The target is the cell division ATP-binding protein FtsE, from bacteria.

Target sequence: MIQLKQVTFSRTDGTTQRKIIDDLSITINEGQQVALVGDSGSGKTTLLNLLAGLLVPTDGEITVNGHLISHFNDNQLALYRRTIGVIFQHYQLLEALTVADNISFQARLNGFKVEHKQLETLAERLGIKDKLSALPNQLSGGEQQRVGIARAVINHPKVILADEPTGNLDSERSQEVVDLLQALCKERNINLVMVTHSQRLAKQFETQLRLKNGKLYD

Starting minibinder: MKLLRKMLDKMLEKLESIKDFTDKDAEDFLDELEDEKDQVKSESDDDFDSNVIDIIYDIVKKTIKDLLKKKGEKLDYIRKRILQFLRFLKTFVL

Structure prediction before any mutation:
Amino acid sequence: MIQLKQVTFSRTDGTTQRKIIDDLSITINEGQQVALVGDSGSGKTTLLNLLAGLLVPTDGEITVNGHLISHFNDNQLALYRRTIGVIFQHYQLLEALTVADNISFQARLNGFKVEHKQLETLAERLGIKDKLSALPNQLSGGEQQRVGIARAVINHPKVILADEPTGNLDSERSQEVVDLLQALCKERNINLVMVTHSQRLAKQFETQLRLKNGKLYD
Amino acid sequence: MKLLRKMLDKMLEKLESIKDFTDKDAEDFLDELEDEKDQVKSESDDDFDSNVIDIIYDIVKKTIKDLLKKKGEKLDYIRKRILQFLRFLKTFVL
Repeated sequence: MIQLKQVTFSRTDGTTQRKIIDDLSITINEGQQVALVGDSGSGKTTLLNLLAGLLVPTDGEITVNGHLISHFNDNQLALYRRTIGVIFQHYQLLEALTVADNISFQARLNGFKVEHKQLETLAERLGIKDKLSALPNQLSGGEQQRVGIARAVINHPKVILADEPTGNLDSERSQEVVDLLQALCKERNINLVMVTHSQRLAKQFETQLRLKNGKLYD
Repeated sequence: MKLLRKMLDKMLEKLESIKDFTDKDAEDFLDELEDEKDQVKSESDDDFDSNVIDIIYDIVKKTIKDLLKKKGEKLDYIRKRILQFLRFLKTFVL
């Protein structure tokens, strides 16, 4: 469960404070999947970074699965970030690592063993099993995004935050990626928050949050 | 975990300051990272810190060795790969 209570995030612009997120309150219930939509500059990426523990709110409270992360220190935020999955528009795959290593390294850094069968089963589900020994530059954009999904899911998160996860894909491949991501999150009771500019993809979500000028609209 | 963040900031600053990255720079960087690894392992009570620094060292060592074997690779490519890795760790893990 994700709760924001009167969350504000401001940034100083010269001598003036500018509210990027402005007194925002929302509850996302356990296992709920949410599309976050809005124009460029609406605050979508800022909101996602607040949920990821990469930004600390200027005011208000953020609670994720009973933990008040808005009051966490740097060490606690680092531990929190180990428990969530993040999927990027530009993949953010490490070019020196194989596909298998890209999927598993963060879980390994967190002290978890990633069993070979677990990795292969997930890779097979995502259609990238035959690419596990490849480097990222040997993959299509769709395959790279599926590696990003595997990386986000392998450590059993309760929350996945996806930032335009299909922004570099055509319509057909975008549909496939979102369907797969939603199915995986549903099976595992994962809160999915997806930022997208695509109204068509947003309509697949039971809940759509529209952000404009740092505020939520119907 | 503060010790890892200090080590990471130090190593990032060192890599960012090198203008013409050479194979000597790569060897020196790896030697310094090994010294930092040994210091972290001796000073930290946390098994997490020990595990993380081992993995960082192994990945950097493998990256340097693999790329130095390739003819025609620019040495700055090695530097860029290591920077990408360490910056990712700073942003999303530590």

Every structure and outcome here comes from computational prediction, and no affinity has been measured.

The first trial is V93F, in the binder's fourth helix, where the valine rests against target Q106 and L109. The variant ranks far higher and becomes the incumbent. F93 keeps both contacts, reaches target R81, R82 and F105, and hydrogen bonds to R82 through its backbone. Binder M1, L89 and F92 also gain contacts. The ring probably fills a largely nonpolar hollow that valine is too small to occupy.

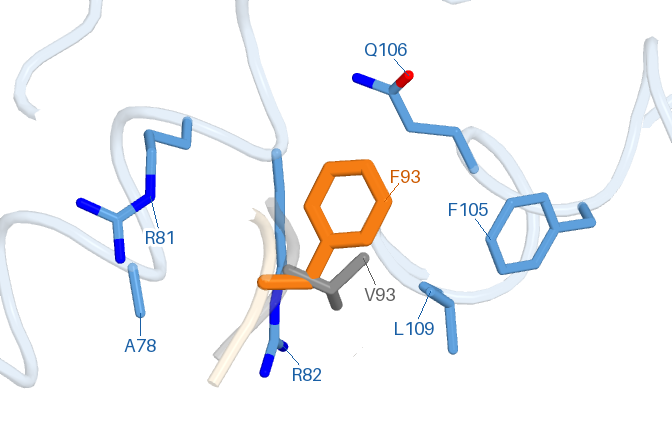
V93F among target R81, R82, F105, Q106 and L109, with the old side chain gray, the new one orange and target residues blue. Each close-up shows one of several predicted models, with close polar atoms joined by dashes; the text goes by what most predictions agree on, which may be fewer bonds.

In the third helix, I59Q puts an amide in place of an isoleucine that touches target L97. The ranking is about the same, so the incumbent stays. The binder adopts a different pose, with Q59 against target L94 and E95 and hydrogen bonded to the E95 backbone. The new arrangement may simply trade one set of interactions for a comparable one.

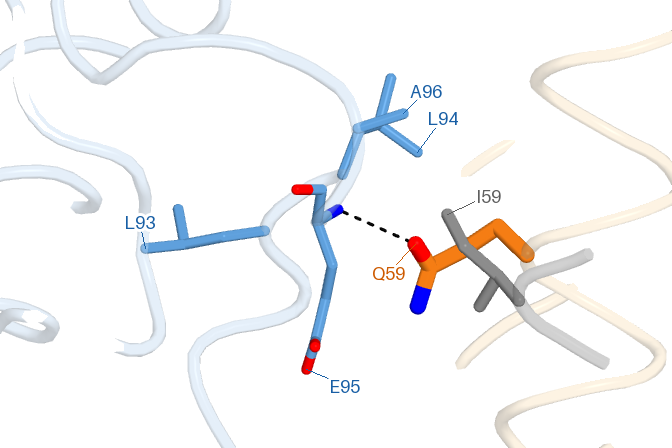
I59Q near target L94, E95 and A96, with the old binder laid onto the new pose.

R5K alters a first-helix arginine that hydrogen bonds to target N75 and the backbone of target D74. It comes out level in the prediction and is not kept. Lysine holds the bond to N75 but loses the one to D74, which suggests that the latter is dispensable.

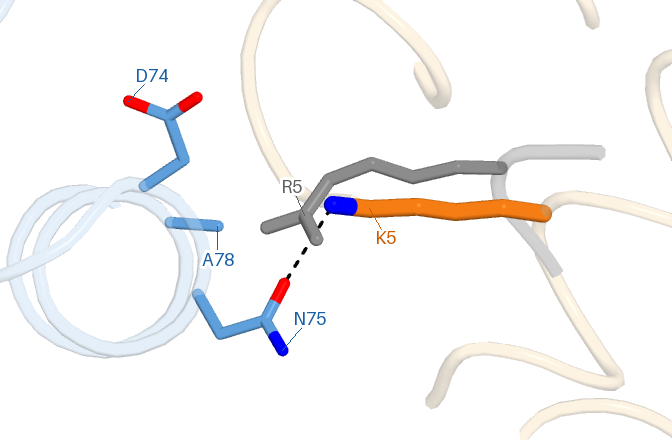
R5K beside target D74, N75 and A78.

The binder's N-terminal methionine lies against target N75, A78 and L79, and M1Y makes it aromatic. This design is predicted to bind much more weakly, and M1 remains. No reliable binding arrangement emerges. A rigid, bulky ring may be unable to settle where flexible methionine fits.

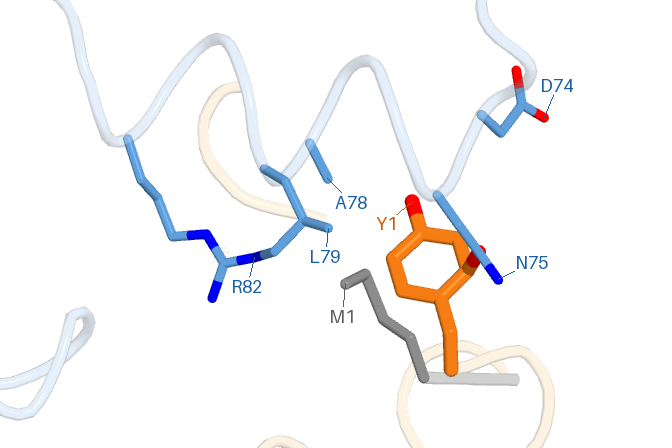
M1Y with target N75, A78, L79 and R82.

T63Y enlarges a third-helix threonine in contact with target A96. It ranks far lower than the incumbent and is dropped. The prediction cannot place the variant with confidence, possibly because the gap facing target A96 is too narrow for tyrosine.

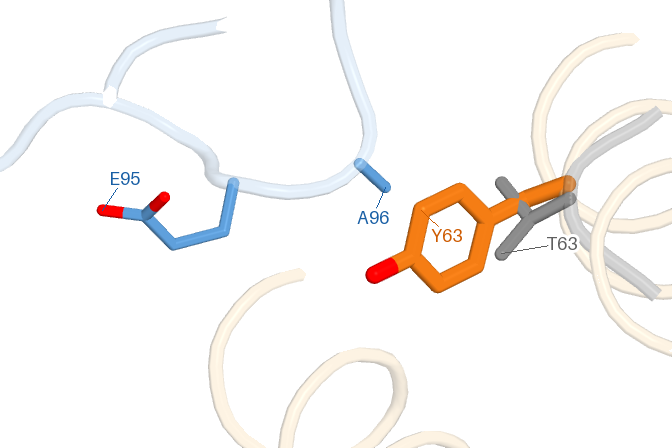
T63Y near target E95 and A96, with the variant laid onto the incumbent's pose.

At the binder's C-terminus, L94N replaces a leucine that only grazes target A78, R81 and R82. The edit comes out far behind in the prediction, so leucine stays. The variant has no dependable pose, and the leucine's faint contacts do not explain so large a loss.

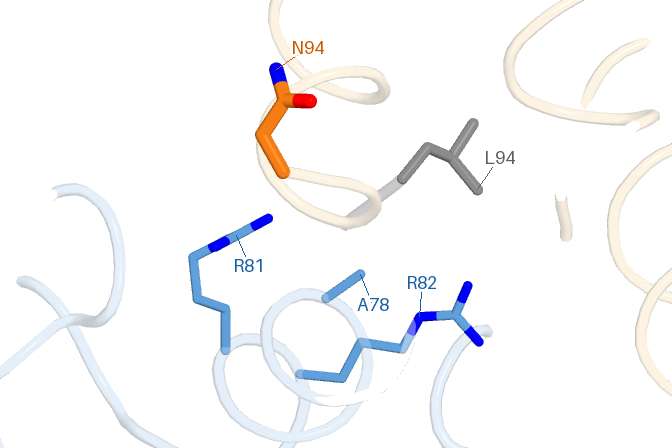
L94N by target A78, R81 and R82, with the variant superimposed on the incumbent's pose.

M1L returns to the methionine that meets target N75, A78 and L79. Predicted binding is essentially unchanged, and the incumbent stands. Of those partners, leucine retains only N75. Taken with M1Y, this suggests that the position accepts an aliphatic side chain of similar size without needing every contact that methionine makes.

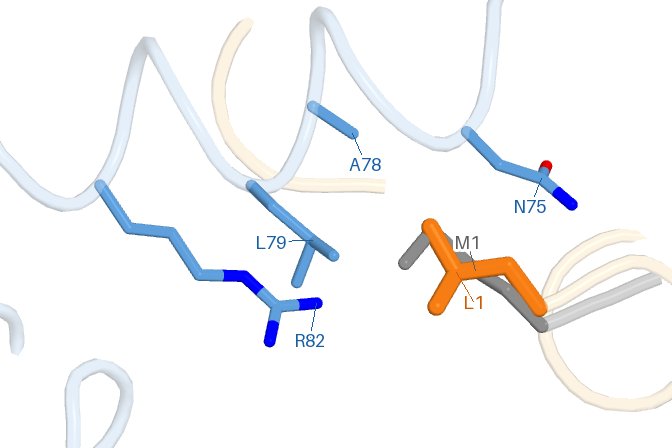
M1L alongside target N75, A78 and L79.

In the fourth helix, F92N removes a ring that sits against target L54 and F88, at a position whose backbone hydrogen bonds to target R81. The variant is predicted to bind more tightly and takes over as the incumbent, now carrying V93F + F92N. N92 keeps the backbone bond and gives up both nonpolar contacts. The contacts do not account for the gain, though it appears that the ring is unnecessary.

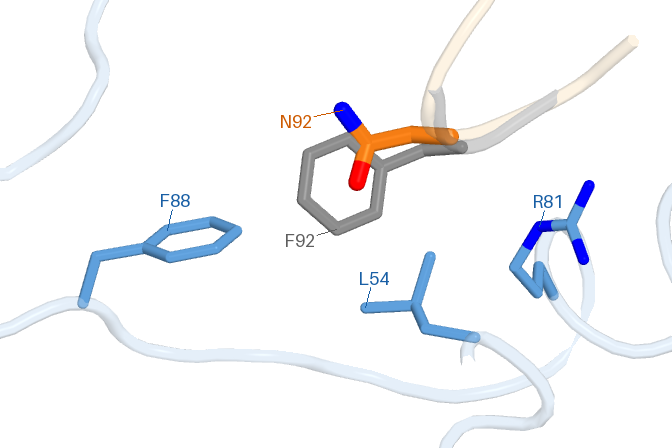
F92N facing target L54, R81 and F88.

R5V puts a short, branched side chain where arginine bonds to target D74 and N75. It ranks lower, and R5 is retained. Valine makes no lasting contact with the target. Since lysine is tolerated, the position probably benefits from a long hydrogen bond donor that can reach target N75.

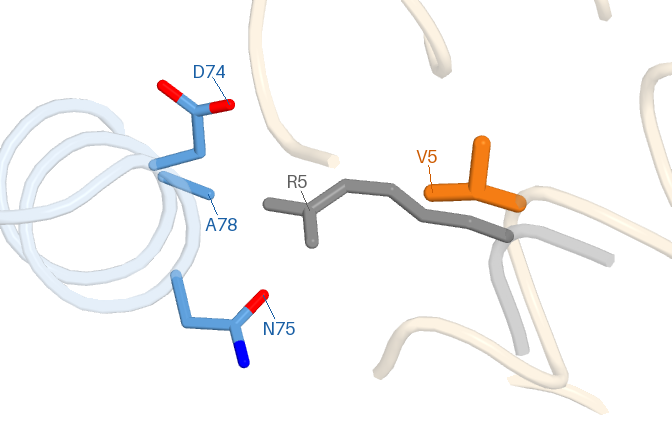
R5V beside target D74, N75 and A78.

F93E introduces an acid where the binder's ring nestles among target R81, R82, F105, Q106 and L109. The result is predicted to bind far more weakly and is set aside. No trustworthy pose is found. Although the two arginines offer opposite charge, glutamate likely cannot replace the ring's broad nonpolar surface, and burying a carboxylate is costly.

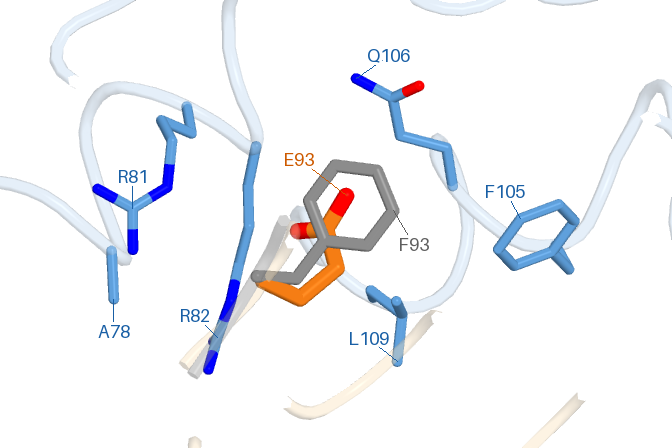
F93E among target R81, R82, F105 and L109, with the variant laid onto the incumbent's pose.

N92S shortens the asparagine whose only link to the target is a backbone hydrogen bond to R81. This trial comes out far behind in the prediction, leaving N92 in place. Serine makes the same bond, so the contacts offer no explanation. Being small and polar is apparently not enough here.

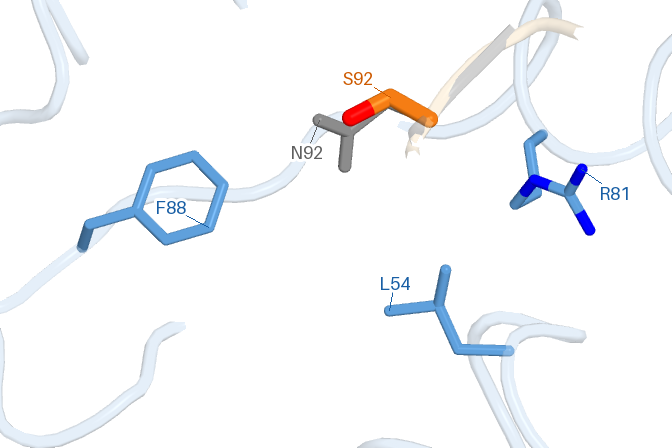
N92S facing target L54, R81 and F88.

With F93W, a larger ring takes the place of the phenylalanine touching target R81, R82, F105, Q106 and L109. The design ranks lower and is not carried forward. Tryptophan keeps the same partners, but other contacts shift. Binder F48 gains target L109, binder I55 moves from target L109 to F105, binder F88 loses target F105, and the salt bridge from binder K62 to target D101 disappears. The extra bulk seems to fit only at the expense of the surrounding interface.

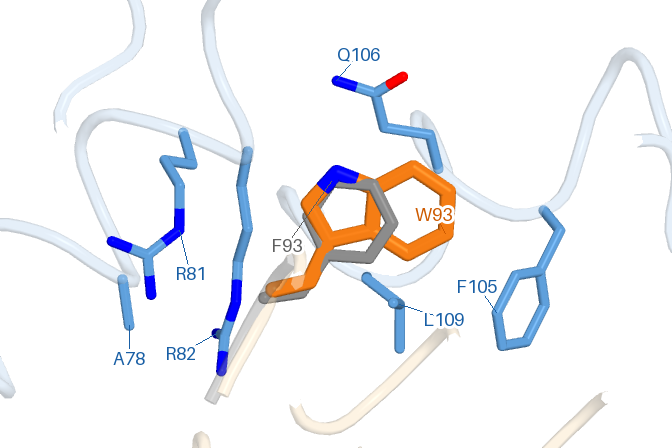
F93W among target R81, R82, F105, Q106 and L109.

V52W changes a third-helix valine that leans on target L109. The variant is predicted to bind more weakly, so the incumbent holds. W52 touches target R82 and L109 and hydrogen bonds to the L109 backbone, while binder F48 loses target L79 and binder F93 loses target L109. The tryptophan may crowd neighbours whose contacts are worth more than its own.

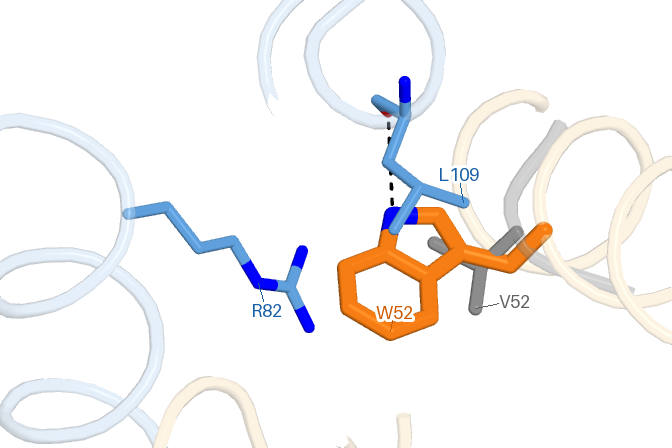
V52W next to target R82 and L109.

F93K brings a positive charge to the ring's site among target R81, R82, F105, Q106 and L109. It ranks far lower, and phenylalanine stays. The binder's placement becomes uncertain. Repulsion from the arginines could contribute, but glutamate fares similarly, so exchanging an aromatic surface for a charge is the likelier common cause.

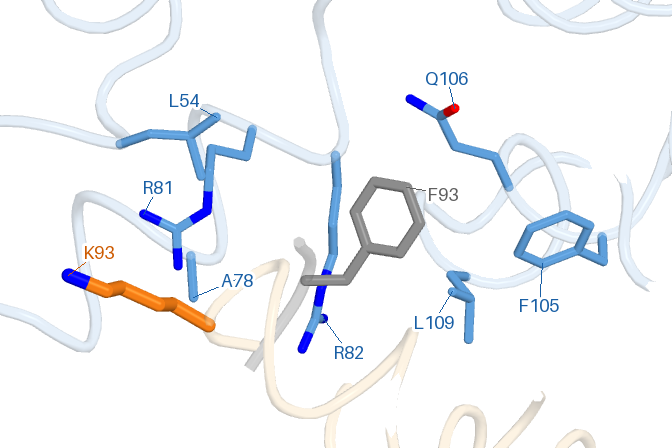
F93K among target R81, R82, F105 and L109, with the variant superimposed on the incumbent's pose.

R81S + F85I edits two positions in the fourth helix. Binder R81 lies along target E95 and A96 and hydrogen bonds to the E95 backbone, while binder F85 touches target L94. The pair comes out ahead in the prediction, and both edits join the incumbent. S81 merely brushes target A96, whereas I85 contacts target L97 as well as L94. Isoleucine may fit these leucines better, or removing arginine may ease the approach, but neither edit is tested alone.

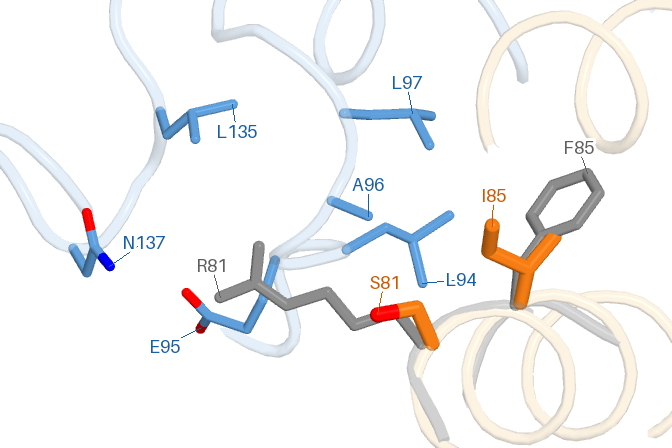
R81S + F85I near target L94, E95, A96 and L97.

F88W expands a fourth-helix ring that meets the target's own F88, L94 and F105. The variant ranks lower and is not adopted. W88 still touches target L94 and F105 but loses target F88, and binder F93 parts from target F105. As at binder position 93, the larger ring probably disturbs a cluster that phenylalanine already fits.

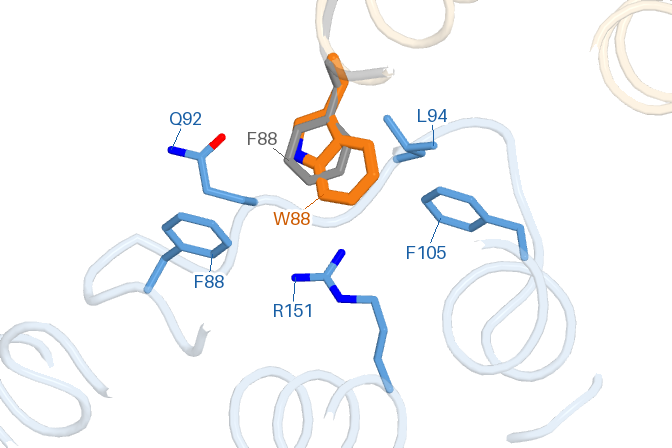
F88W with target F88, Q92, L94, F105 and R151.

The best design overall carries R81S + F85I + F92N + V93F. It ranks far higher than the starting design, and its interface is predicted with confidence.

Final sequence: MKLLRKMLDKMLEKLESIKDFTDKDAEDFLDELEDEKDQVKSESDDDFDSNVIDIIYDIVKKTIKDLLKKKGEKLDYIRKSILQILRFLKTNFL

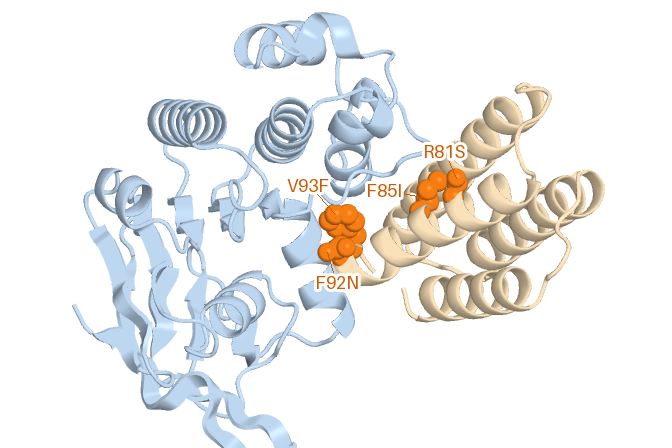
The whole final complex, with the target pale blue, the binder pale orange and the side chains that differ from the start as orange spheres.

Against FtsE, the predictions favor a mostly nonpolar face built from the binder's third and fourth helices. The clearest preference is for phenylalanine at binder position 93, set among target R81, R82, F105, Q106 and L109. Phenylalanine is also preferred to tryptophan at binder position 88, which joins binder I85 and L89 in covering target F88, L94, L97 and F105. Asparagine is the best residue tried at binder position 92, while S81 and I85 are supported only as a pair.

Around this core, binder F48, I55 and I59 add nonpolar contacts, binder Q84 bonds to the backbone of target L93 and E95, and binder K62 pairs with target D101, though of these only I59 is tested. Near the binder's N-terminus, the predictions favor methionine or leucine at position 1 and arginine or lysine at position 5. The binder changes they disfavor are a charge at 93, tryptophan at 52, 88 or 93, tyrosine at 1 or 63, valine at 5, serine at 92 and asparagine at 94.